# Shaping a helical minibinder for a bacterial glutaredoxin

Our target is a bacterial glutaredoxin: MADVKIYVTEYCGYCKMAERLLTELNIAYEEIDVTHDVEQRKALVEITGKRTVPQIFIRDEPIGGYTDLKALQDSGKLAELFPS

Our starting binder has 69 residues: MSKSKRRRIYRKLERKLKEVMEKEESFEAFMMASHKVIEELAEEAEDDFELLDEVSKKVQKEFIREKLQ

Here is the predicted structure of the unmutated complex.
Amino acid sequence: MADVKIYVTEYCGYCKMAERLLTELNIAYEEIDVTHDVEQRKALVEITGKRTVPQIFIRDEPIGGYTDLKALQDSGKLAELFPS
Amino acid sequence: MSKSKRRRIYRKLERKLKEVMEKEESFEAFMMASHKVIEELAEEAEDDFELLDEVSKKVQKEFIREKLQ
Repeated sequence: MADVKIYVTEYCGYCKMAERLLTELNIAYEEIDVTHDVEQRKALVEITGKRTVPQIFIRDEPIGGYTDLKALQDSGKLAELFPS
Repeated sequence: MSKSKRRRIYRKLERKLKEVMEKEESFEAFMMASHKVIEELAEEAEDDFELLDEVSKKVQKEFIREKLQ
């Protein structure tokens, strides 16, 4: 039901930073742990072209990882996607 | 992935991470620069996700040791 999905692994510092950012902005998200799911990680590569975590989707659109989420915040675009 | 390719990736990580640590002073700058290093190495590691996870852990561990002590 959440508009944001974030794919993570165990002990991922960037994943925690992305989740902290979303929480601070009061944006609900679904966490999907793929630490032991090689097939899902391969599927993510096919969808996004990226092998790293986090991989973040907003309303089913891949936006990238932590640095991409941060860029959306810094540019004001994240506020446009989640207006109050 | 071959053992020699794995070793080459780790050596490249160590070299690039040293450069980032010498250059970047702030937490945010370090995190952004080191993330780019991880992304570059991810292309070489292909589907060896265990290696990528190990690389990620190493970056985090080195940051804590060098920047927070």

Let's look first at the site. On one side, the target offers Y11, G13, Y14, M17 and Y66, a surface rich in aromatic rings. On the other lie the basic residues R41, K42, K50 and R51, along with V45 and T52. The binder faces them with its second and third helices.

Every structure and every change in binding we discuss is a prediction, with no measurement behind it. At each step, we compare a variant with the best design so far, which we call the parent sequence.

## 1. E39Y

We begin in helix 2, where the binder's E39 just brushes the target's K50 and T52, and we replace it with tyrosine. The modelled interaction gets far weaker, so the parent sequence stays. The variant has no reliable placement on the target. A bulky, neutral ring may be a poor substitute for an acid beside this basic loop.

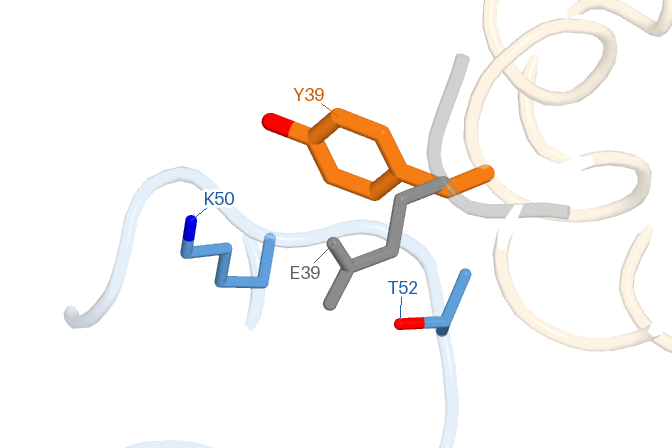
E39Y beside target K50 and T52, with the old side chain in gray, the new one in orange and target residues in blue. Each close-up shows one of several predicted models, with close polar atoms joined by dashes; the discussion ignores those that don't recur across predictions.

## 2. A42F

One turn along, the binder's A42 grazes target R51 and T52, and the replacement is phenylalanine. By the model, this design is less likely to bind, and we leave it behind. Its position on the target is uncertain, but a reasonable guess is that a space suited to a methyl group cannot take a ring.

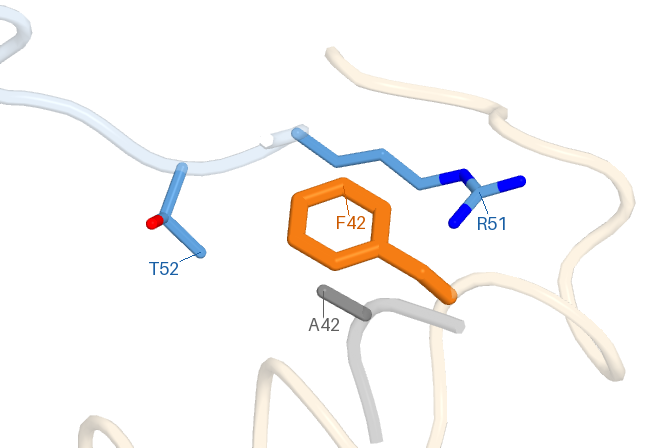
A42F with target R51 and T52.

## 3. S56H

Now we cross to helix 3, where binder S56, which has no lasting contact with the target, becomes histidine. The modelled interaction gets stronger, and S56H enters the parent sequence.

The histidine finds no steady partner either, so its own contacts don't explain the gain. Elsewhere, binder F27 now meets target G13, binder I38 meets target T52, and binder E28 forms a backbone hydrogen bond with target Y14. Meanwhile, binder M31 leaves target M17, and binder E46 and L52 release target R51. Perhaps the larger side chain subtly changes how the helices sit.

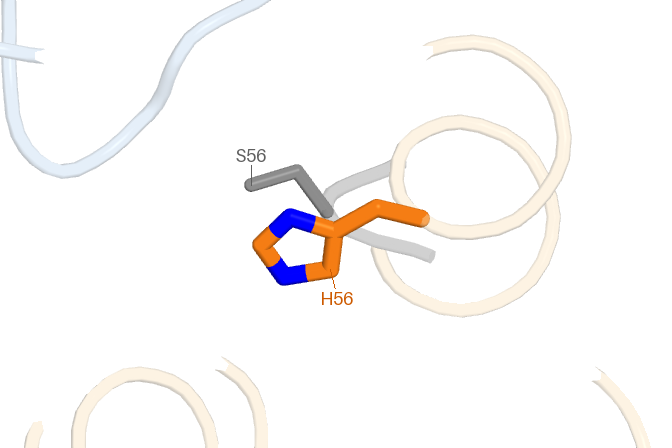
S56H, with no target residue near enough to draw.

## 4. E39Q

In this parent sequence, binder E39 lies against target K50, R51 and T52, hydrogen bonding to the backbone of the latter two and to the T52 side chain. We try glutamine, similar in shape but uncharged. The model makes binding far less likely, so glutamate stays.

No dependable complex emerges. Since tyrosine and glutamine both fare badly, the negative charge probably matters: a carboxylate is well suited to backbone NH groups and a hydroxyl in positive surroundings.

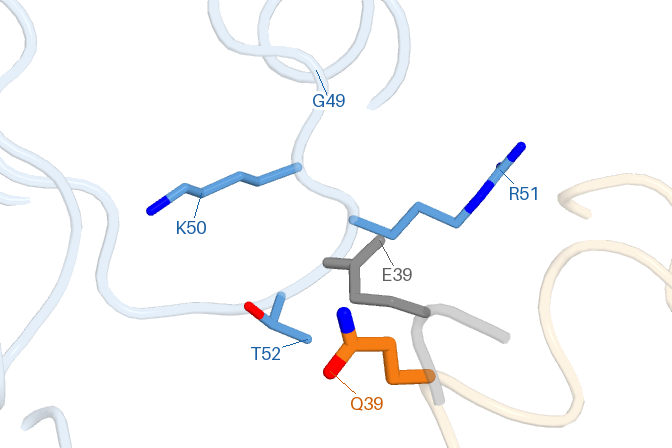
E39Q with target G49, K50, R51 and T52.

## 5. K61M

Binder K61, in helix 3, makes only glancing contact with target Y11. Methionine keeps a long side chain and removes the charge. The modelled interaction is about the same, and we keep the parent sequence. The methionine has no persistent target contact, which suggests that little depends on this charge here.

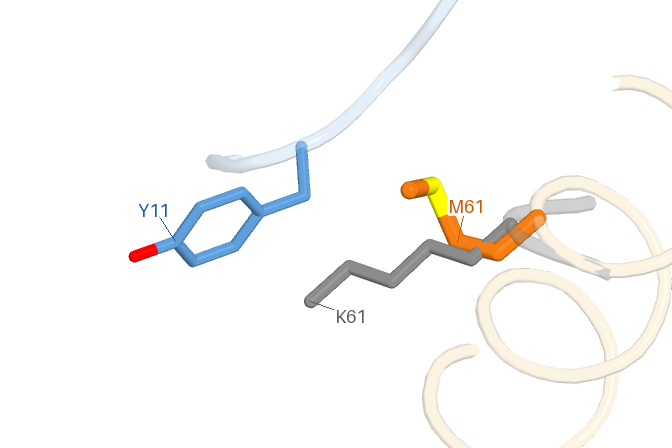
K61M near target Y11.

## 6. M31W

Back in helix 2, binder M31 rests against target Y14, and we put tryptophan in its place. This variant is far less likely to bind, by the model, and is dropped. We have no trustworthy arrangement to inspect. Plausibly, flexible methionine can mould itself to the tyrosine where a large, rigid indole cannot.

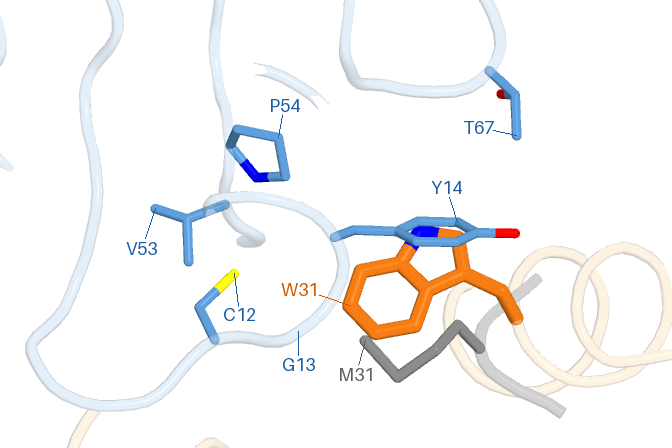
M31W among target C12, G13, Y14, V53, P54 and T67.

## 7. D53M

From helix 3, binder D53 forms a salt bridge with target R41. The replacement is methionine. Here the modelled interaction becomes much weaker, so we retain aspartate. The binder cannot be placed with confidence, and the likely cause is that a nonpolar side chain leaves the arginine without its countercharge.

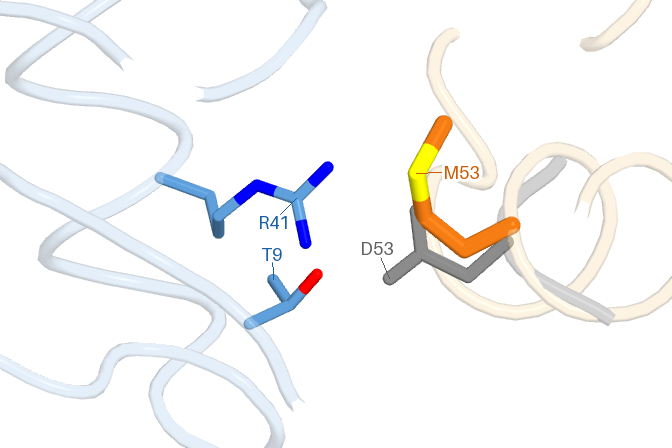
D53M laid onto the earlier design's pose, with target T9 and R41.

## 8. F49L

Binder F49, early in helix 3, nestles against target R41, K42, V45 and R51. Leucine is also hydrophobic, but smaller and branched. Binding becomes much less likely in the model, and F49 remains.

The variant settles into no clear pose. We can infer that a broad, flat ring covers the valine and the long basic side chains better than leucine does, possibly helped by attraction between the ring and their positive charges.

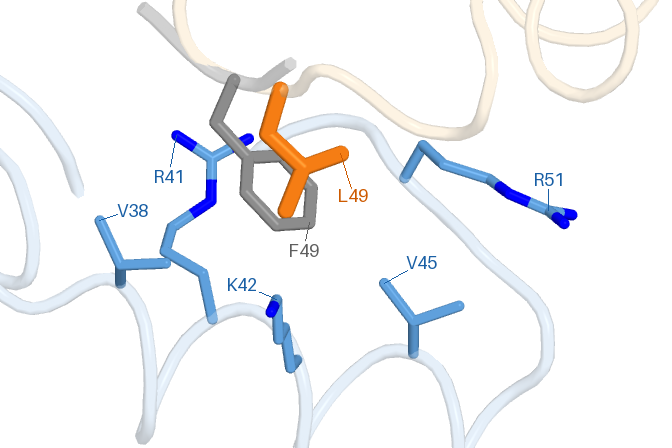
F49L with target V38, R41, K42, V45 and R51.

## 9. H35N

In the middle of helix 2, binder H35 touches target Y14 and T52. We exchange it for asparagine. By the model, the design is more likely to bind, and we carry H35N forward.

Asparagine keeps the contact with T52 and gives up the one with Y14. The contacts alone don't account for the improvement, although a smaller polar residue may fit this spot with less strain.

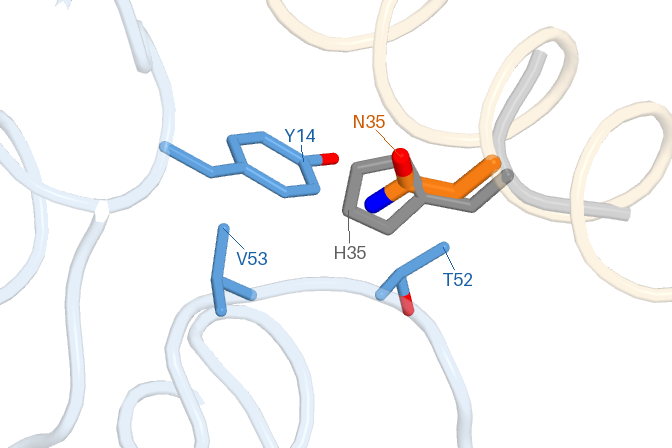
H35N with target Y14, T52 and V53.

## 10. M32A/K57E

This step makes two replacements. Binder M32, in helix 2, has a backbone hydrogen bond with target Y14 and becomes alanine; binder K57, in helix 3, leans on target Y11 and becomes glutamate. The modelled interaction strengthens, and both join the parent sequence.

A32 only skims Y14, E57 still lies against Y11, and binder Q60 now touches Y11 too. Less bulk at 32 might ease the fit, and a more negative binder might suit the basic patch, but we cannot assign the gain to either replacement.

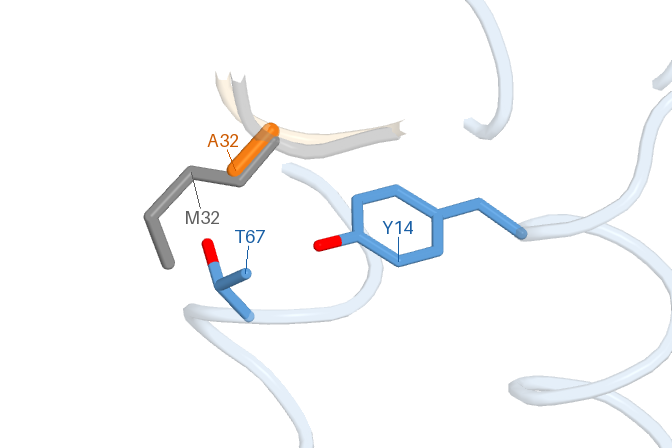
M32A with target Y14 and T67.

## 11. E28I

Binder E28, in helix 2, contacts target Y14, M17 and Y66, and has its backbone hydrogen bond with Y14. We try isoleucine. The result is a weaker modelled interaction, so E28 stays.

The hydrogen bond and the M17 contact survive, but the packing against both tyrosines goes. A short, branched side chain seems to lack the reach of glutamate.

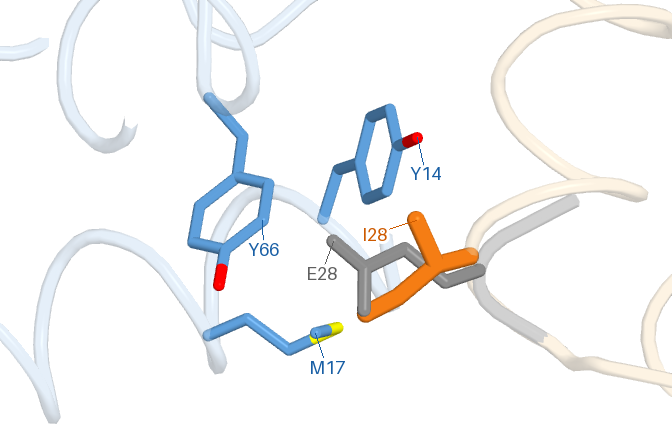
E28I with target Y14, M17 and Y66.

## 12. D53N/E57D

Next come two acids in helix 3. Binder D53, paired with target R41, becomes asparagine, while binder E57, against target Y11, shortens to aspartate. The model finds this design far less likely to bind, and neither replacement is kept.

There is no convincing pose. Losing the salt bridge would fit what we see with D53M, although the shorter side chain at 57 could also contribute.

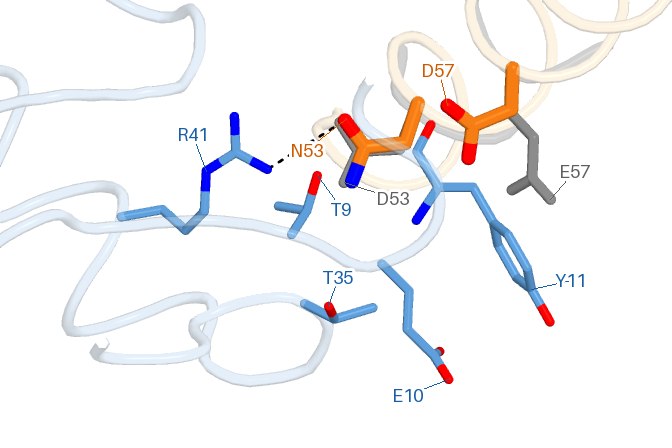
D53N/E57D with target T9, E10, Y11, T35 and R41.

## 13. F49Q

We return to binder F49, now in contact with target R41, V45 and R51, and substitute polar glutamine. The modelled interaction weakens sharply, leaving the parent sequence unchanged. The new contacts cannot be read reliably. Taken with the leucine result, this suggests that neither a smaller hydrophobe nor a hydrogen-bonding amide can stand in for the aromatic ring.

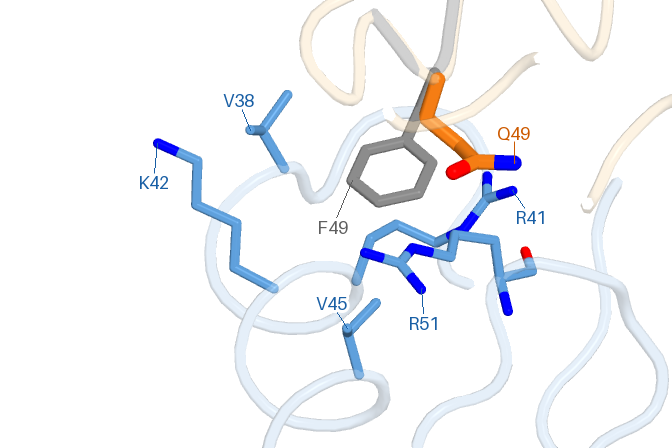
F49Q laid onto the earlier design's pose, with target V38, R41, K42, V45 and R51.

## 14. Y10F

The binder's Y10 sits in helix 1 and makes no sustained contact with the target. Phenylalanine removes its hydroxyl. By the model, binding is about as likely as before, and we stay with tyrosine. The new ring doesn't engage the target either, so the hydroxyl presumably matters little to the interface.

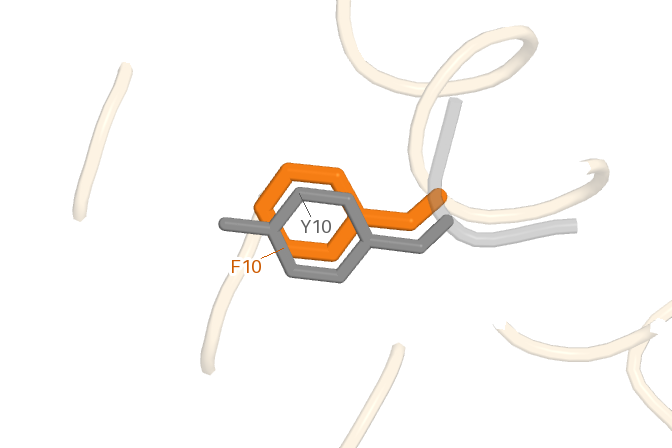
Y10F, with no target residue within drawing range.

## 15. Q60L

Binder Q60, in helix 3, lies against target Y11 and hydrogen bonds to the backbone of target G13. We replace it with leucine. The modelled interaction is far weaker, and we keep glutamine.

The binder shifts, bringing L60 against target Y14. Binder F27 trades target G13 for Y66 and T67, binder M31 also reaches T67, and binder E28 loses its hold on Y14. Leucine's side chain cannot hydrogen bond, so the glutamine's bond probably helps keep the binder in register.

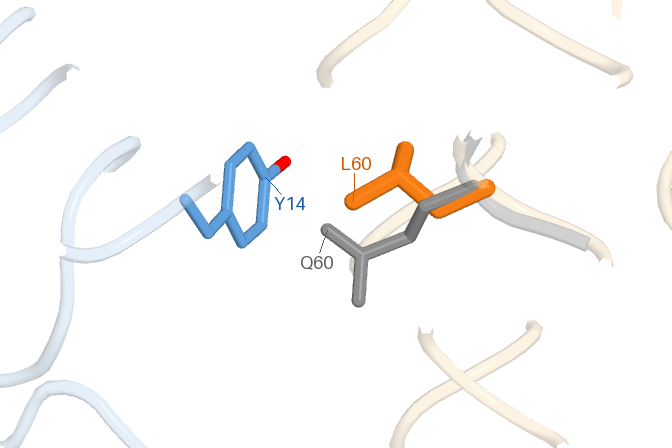
Q60L with target Y14, the old binder laid onto the new pose.

## 16. F27S

Near the start of helix 2, binder F27 covers target G13 and M17. The replacement is small, polar serine. This design is less likely to bind, by the model, so F27 is retained.

Again the binder moves. S27 touches and hydrogen bonds to target Y14, which binder F30 also meets. Binder E28 leaves target Y14 and M17 and, along with binder M31, contacts target T67. These new contacts apparently fail to make up for a ring lying over glycine and methionine.

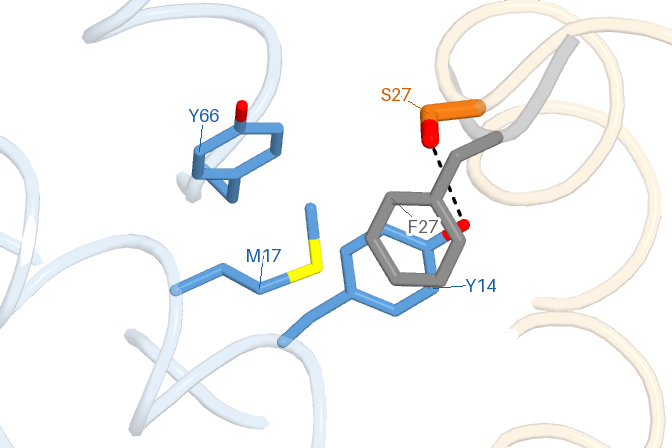
F27S with target Y14, M17 and Y66, the old binder laid onto the new pose.

## What this target wants from a binder

Our best design carries M32A/H35N/S56H/K57E and is, by the model, far more likely to bind than the start, with a confidently predicted interface.

Here is its sequence: MSKSKRRRIYRKLERKLKEVMEKEESFEAFMAASNKVIEELAEEAEDDFELLDEVHEKVQKEFIREKLQ

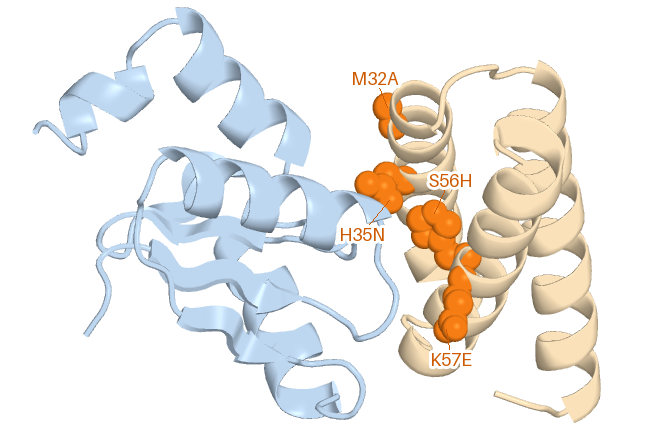
The whole final complex, with the target in pale blue, the binder in pale orange and side chains that differ from the start as orange spheres.

On the basic side of the site, the predictions favor acids around an aromatic ring. Binder E39 hydrogen bonds to the target loop at R51 and T52, binder D53 pairs with target R41, and binder F49 lies against target R41, V45 and R51. Binder E43 and D47 also form salt bridges with R51, though no step tests them.

On the tyrosine-rich side, they favor a ring at binder position 27 over target G13 and M17, the long, flexible E28 and M31 against target Y14, and glutamine at 60 to bond with the target's G13 backbone. Modest side chains suit binder positions 35 and 42. Histidine at 56 appears to help indirectly, while A32 and E57 are supported only as a pair.

Finally, the predictions argue against neutralizing binder positions 39 or 53, removing the rings at 27 or 49, adding large aromatics at 31 or 42, and putting branched hydrophobic residues at 28 or 60.